# Fitting a minibinder to an Lrp/AsnC ligand binding domain

The surface this binder covers combines a helical patch, a neighboring strand and nearby loops. It belongs to an Lrp/AsnC ligand binding domain-containing protein from Pseudomonadota. The 64-residue minibinder meets it with a short strand, a loop and two helices. All structures and changes in binding described here are computed predictions, not observations.

Target sequence: LDLGDTVLVQVTLDSHSDNTLEKFGEMLASIPEVVEAHLVSGDYDYLLRVVVKDTRDYERLLREKLYKIKGIRHSQSSFVLRTLKKADLPLGV

Starting binder: GFNFNFSPVETDELRRMRDEARGRVRALERKAAAGEFDDDSQFSYDFNKDMVDQAEAHLARRAQ

Modelled complex:
Amino acid sequence: LDLGDTVLVQVTLDSHSDNTLEKFGEMLASIPEVVEAHLVSGDYDYLLRVVVKDTRDYERLLREKLYKIKGIRHSQSSFVLRTLKKADLPLGV
Amino acid sequence: GFNFNFSPVETDELRRMRDEARGRVRALERKAAAGEFDDDSQFSYDFNKDMVDQAEAHLARRAQ
């Protein structure tokens, strides 16, 4: 696995109805390239951590999986250039 | 559309990403001219065109 191809994806949905949120979450659970997904406060709805081989593979993931989920208004991609620190935090333990 | 956060991407890497996306845009334009453009082609075009446009804008700002 090429370690440098992590993308952080901010997703904004068209609607924040319970049905839209639940359906989005169910679809994310079936996408193995999405290794983390967080419903967040702020200017967008979800923050995803996505692991792919390269930009072409990222496009494929969006086309074949993520954007198959109805209700995505837009997304913003931030390519992880270097991981400077990573630790497992025992949040809520 | 597709938005890309290219701030702090190093300039040489941003140029490589733009050049790859340009190549894909050109290939998709040839596909359209050959009558082979489908829905997957439209998605790929939109993705790569947005990448080219946004990378170009960032590179232009860095040149100022």

Each candidate mutates the current lead, the best binder so far.

## The second helix and the loop

What does Asn48Gln do in the binder's second helix?

Prediction: The candidate ranks about level with the start and is not kept. Binder Asn48 hydrogen-bonds to target Glu59, which the longer glutamine only grazes. Binder Asn3 meanwhile gains a hydrogen bond to the backbone of target Ser75, so the lost bond may be either minor or offset.

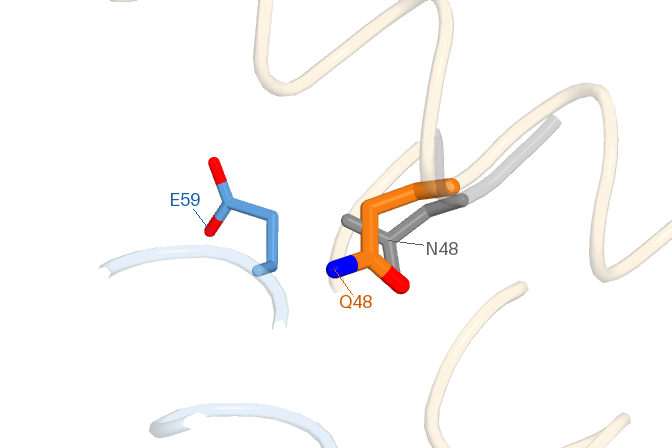
Asn48Gln beside target Glu59, with the old side chain gray, the new one orange and the target blue. Here and below, any dashes link polar atoms that lie close in one sampled model; the discussion ignores those that don't recur across predictions.

How do Pro8Leu, Met17Leu, Asp40Asn and Phe43Arg fare together?

Prediction: The modelled interface deteriorates sharply, and the binder can no longer be placed reliably. In the current lead, binder Pro8 rests on target Leu81, Met17 on target Phe79, Asp40 on target Arg63, and Phe43 on target Leu62, Arg63 and Tyr67. Putting arginine into that largely hydrophobic patch, beside another positive charge, is a plausible cause, though it is not isolated.

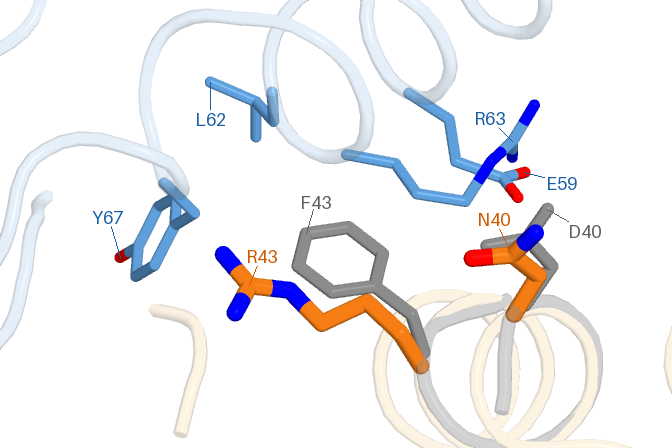
Phe43Arg and Asp40Asn overlaid on the earlier design's pose, with target Glu59, Leu62, Arg63 and Tyr67.

What follows from Phe43Leu alone?

Prediction: Predicted affinity falls. Leucine still meets target Arg63 and Tyr67 but loses target Leu62, suggesting that the patch needs the ring's reach as well as its hydrophobicity. Binder Asn48 also loses its bond to target Glu59, while binder Asp40 gains a salt bridge to target Lys68.

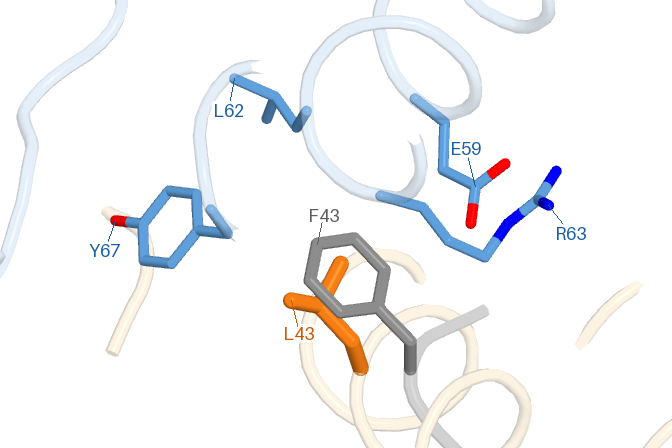
Phe43Leu among target Glu59, Leu62, Arg63 and Tyr67.

How does Pro8Ala in the loop compare?

Prediction: It ranks higher and becomes the current lead. Proline lies against target Leu81, whereas alanine only brushes target Phe79 and Leu81. The contacts do not explain the gain, although removing proline's backbone constraint may let the loop settle better.

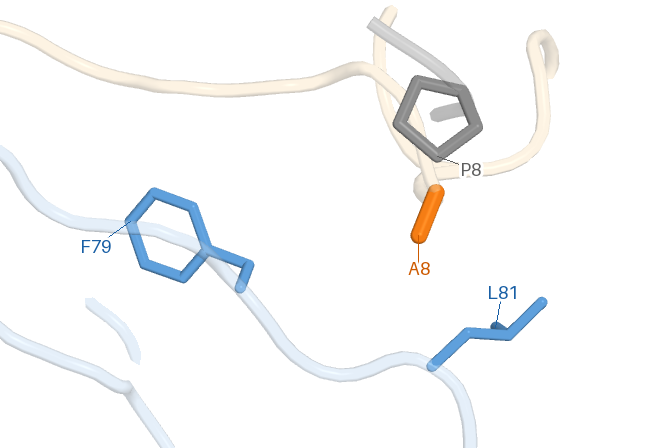
Pro8Ala near target Phe79 and Leu81.

## The strand and its neighboring helices

What happens with Asn3Thr, Glu13Met, Arg24Tyr and Ser41Asp?

Prediction: The modelled interface improves, and all four mutations carry forward. In the binder's strand, Thr3 keeps the backbone pairing with target Ser75 and Ser77 and adds a hydrogen bond to target His74. Threonine is also a good strand former.

In the first helix, binder Met13 reaches target Leu1 and Leu3, where glutamate had no lasting contact, and binder Met17 also gains target Leu3. Binder Tyr24 lies against target Arg56 without arginine's like charge. Binder position 41 stays off the interface. Better packing and less repulsion probably help, but no single mutation can take the credit.

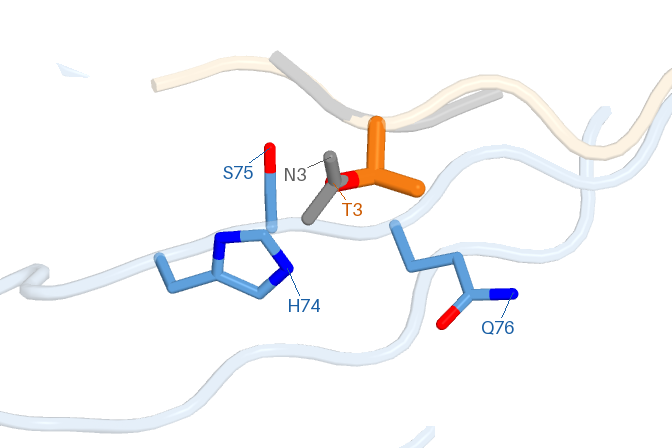
Asn3Thr with target His74, Ser75 and Gln76.

Where does a candidate with Thr3Asn, Met13Gln, Tyr24Arg and Met51Phe rank?

Prediction: It ranks lower. Binder Asn3 gives up the bond to target His74, and binder Arg24 hardly meets target Arg56. Binder Gln13 keeps target Leu3 and bonds to the backbone of target Leu1. In the second helix, Phe51 keeps target Thr55 and extends to target Phe79, which binder Met17 loses. Any of these losses could contribute.

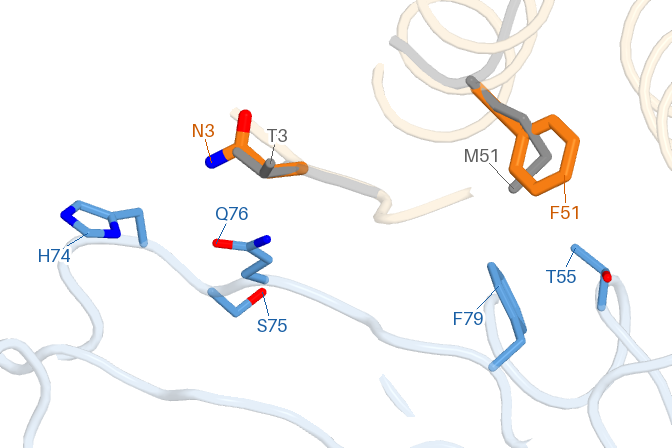
Thr3Asn and Met51Phe with target Thr55, His74, Ser75, Gln76 and Phe79.

What is the effect of Phe2Trp, Val9Ile and Met51Phe?

Prediction: The combination is computed to be unfavorable. Binder Phe2 spans target Leu62 and Tyr67, but tryptophan keeps only Tyr67. Binder Ile9, like valine, makes only glancing contacts. Binder position 51 trades target Thr55 for target Phe79, which binder Phe6 and Met17 both lose. The larger side chains may disturb the packing, despite new backbone bonds from binder Gly1.

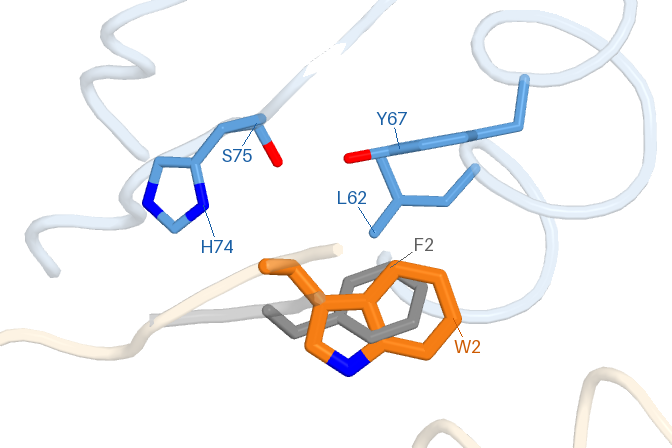
Phe2Trp with target Leu62, Tyr67, His74 and Ser75.

What does Val52Phe change in the second helix?

Prediction: Predicted affinity rises, making this the current lead. Neither side chain has a persistent target contact. Elsewhere, binder Glu20 gains packing and a salt bridge with target Arg56, and the backbone of binder Gly1 bonds to target His74. The effect appears indirect, perhaps through packing within the binder.

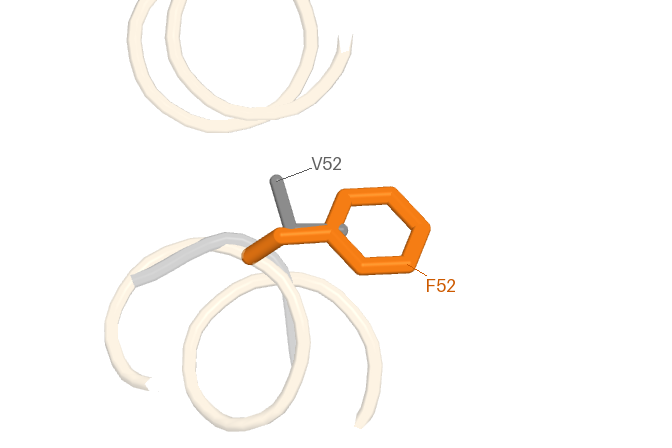
Val52Phe, with no target residue close enough to draw.

How does the design respond to Phe2Thr, Thr3Val and Arg16Ile?

Prediction: Predicted affinity falls steeply. Binder Thr2 hydrogen-bonds to target Tyr67 but loses the ring's packing against target Leu62 and Tyr67. Binder Val3 has no hydroxyl for target His74 and loses its backbone pairing with target Ser75, while binder Gly1 loses its bonds to both. Binder position 16 gives up only a faint touch on target Leu1. A loosened strand is the likeliest explanation.

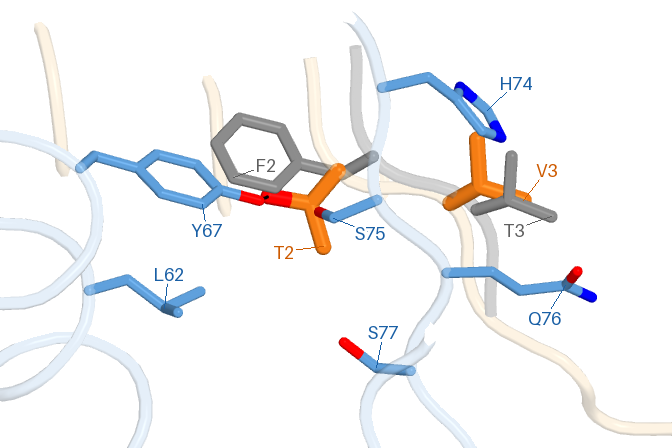
Thr3Val and Phe2Thr with target Leu62, Tyr67, His74, Ser75, Gln76 and Ser77.

## Charged positions in and around the interface

What comes of His58Glu in the second helix?

Prediction: The ranking is essentially unchanged, and the current lead stays. Neither histidine nor glutamate engages the target steadily, which fits the lack of effect.

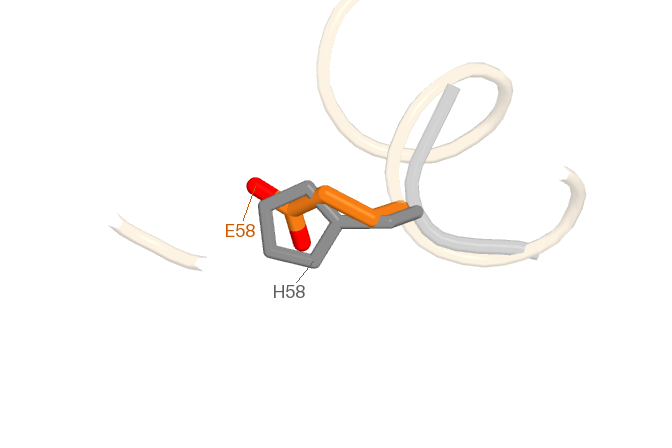
His58Glu, with no target residue near enough to show.

What do Glu20Asp, Asp40Glu and Asn48Lys do together?

Prediction: They are computed to be strongly unfavorable. The shorter binder Asp20 loses target Arg56, and binder Tyr24 loses it too. Binder Glu40 keeps target Arg63 but drops the salt bridge to target Lys68. Binder Lys48 forfeits hydrogen bonds to target Arg56 and Glu59. Both acid swaps preserve charge yet lose salt bridges, so side-chain length probably matters.

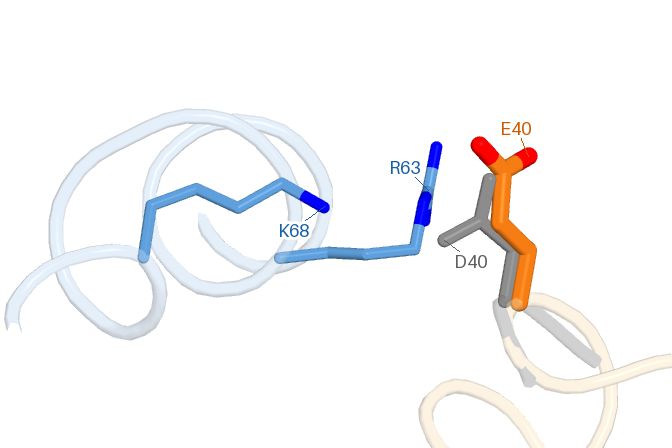
Asp40Glu with target Arg63 and Lys68.

How do Thr3Asn, Ser7Glu, Ala8Pro and Met13Glu compare with the current lead?

Prediction: The modelled interface deteriorates. Binder Asn3 and Gly1 lose their bonds to target His74, though Asn3 adds one to the backbone of target Ser75. Binder Glu7 loses a light touch on target Leu81, where the previously less favorable Pro8 packs again. Binder Glu13 sits near the like charge of target Asp2, and binder Glu20 loses packing with target Arg56. The individual costs cannot be separated here.

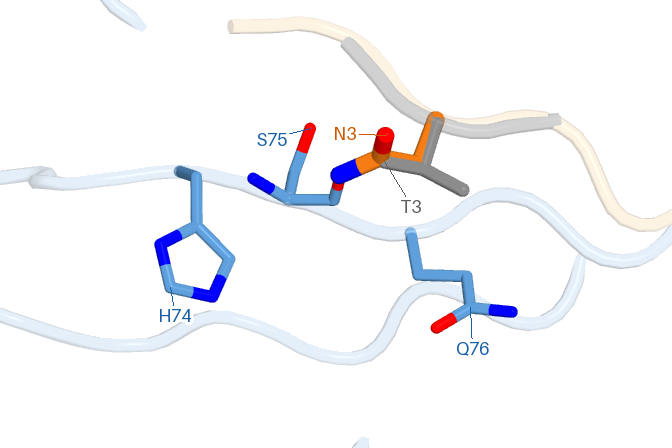
Thr3Asn with target His74, Ser75 and Gln76.

What does Met13Glu do by itself?

Prediction: Predicted affinity holds about steady, and methionine is retained. Packing against target Asp2 and Leu3 gives way to a faint contact with target Leu1, and binder Glu20 again loses packing with target Arg56. These contacts seem dispensable, which points toward the previous candidate's other mutations, or their combination, as the source of its decline.

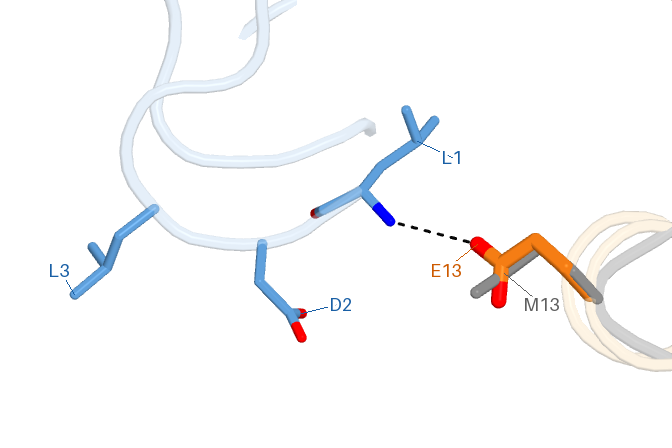
Met13Glu with target Leu1, Asp2 and Leu3.

## The patches around target Tyr67 and Phe79

What is the result of Phe43Asp?

Prediction: The candidate ranks far lower, with no dependable bound arrangement. A small, charged aspartate presumably cannot replace the ring's cover of target Leu62, Arg63 and Tyr67, even with a positive charge nearby. This agrees with the milder loss for leucine.

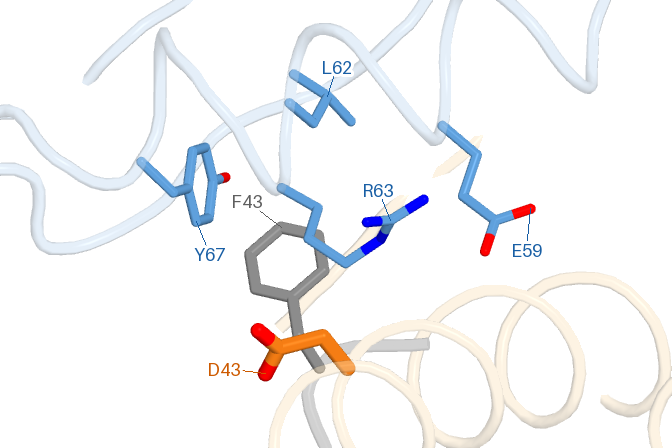
Phe43Asp with target Glu59, Leu62, Arg63 and Tyr67.

How does Met51Phe fare alone?

Prediction: It is computed to be unfavorable. The side chain moves from target Thr55 to target Phe79, and binder Met17 loses Phe79, as in both earlier candidates with this mutation. The ring probably displaces Met17. Binder Tyr24 gains a hydrogen bond to target Arg56, but binder Glu20 loses packing there and binder Gly1 loses its bond to target His74.

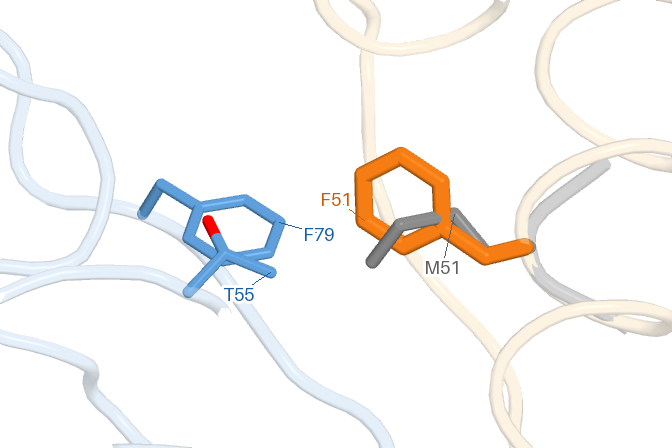
Met51Phe with target Thr55 and Phe79.

What follows from Phe6Leu, Ser7Glu and Gly23Val?

Prediction: The modelled interface improves, and all three are kept. In the loop, binder Leu6 preserves the contact with target Phe79, while binder Asn5 gains hydrogen bonds to target Gln76 and Ser78. Binder Glu7 and Val23 make no stable target contact. Binder Gly1 loses its pairing with target Ser75, and binder Met51 leaves target Thr55. A better seated loop, or a first helix steadied by replacing glycine, could explain the gain.

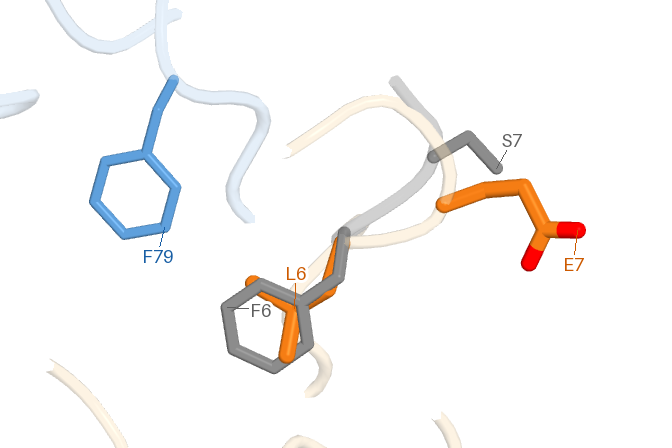
Phe6Leu and Ser7Glu with target Phe79.

## The whole interface

This last candidate is the best overall and ranks far higher than the start. It carries Asn3Thr, Phe6Leu, Ser7Glu, Pro8Ala, Glu13Met, Gly23Val, Arg24Tyr, Ser41Asp and Val52Phe.

Final binder: GFTFNLEAVETDMLRRMRDEARVYVRALERKAAAGEFDDDDQFSYDFNKDMFDQAEAHLARRAQ

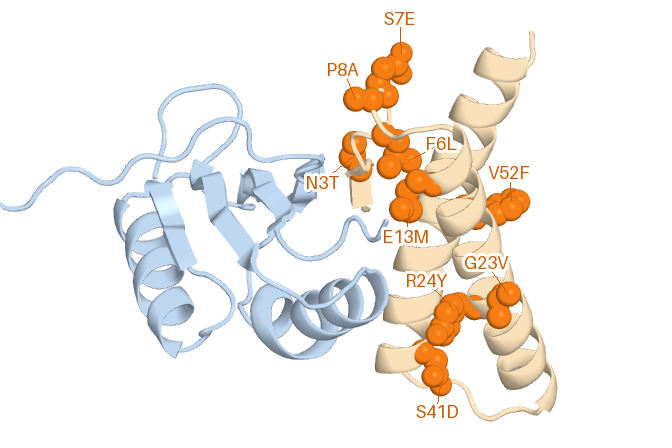
The final complex, with the target pale blue, the binder pale orange and side chains that differ from the start as orange spheres.

The predictions favor a binder strand paired with target Ser75 and Ser77, with binder Thr3 and Asn5 adding hydrogen bonds. Phenylalanines at binder positions 2 and 43 cover target Leu62 and Tyr67. Binder Phe4 and Phe47 extend the hydrophobic contact, though neither is varied. Around target Phe79, leucine suffices at binder position 6, and flexible methionines fit at 17 and 51.

At the polar edge, the favored design pairs binder Glu20 and Tyr24 with target Arg56, binder Asp40 with target Lys68, and binder Ser44 and Asn48 with target Glu59. Binder Ala8 and Phe52 each help, apparently indirectly, while positions 13 and 58 tolerate glutamate.

The predictions argue most directly against a smaller or charged residue at binder position 43, phenylalanine at 51 and proline at 8. On the weaker evidence of combined mutations, they also discourage replacing binder Phe2 or Thr3, resizing the salt-bridging acids, or placing lysine at 48.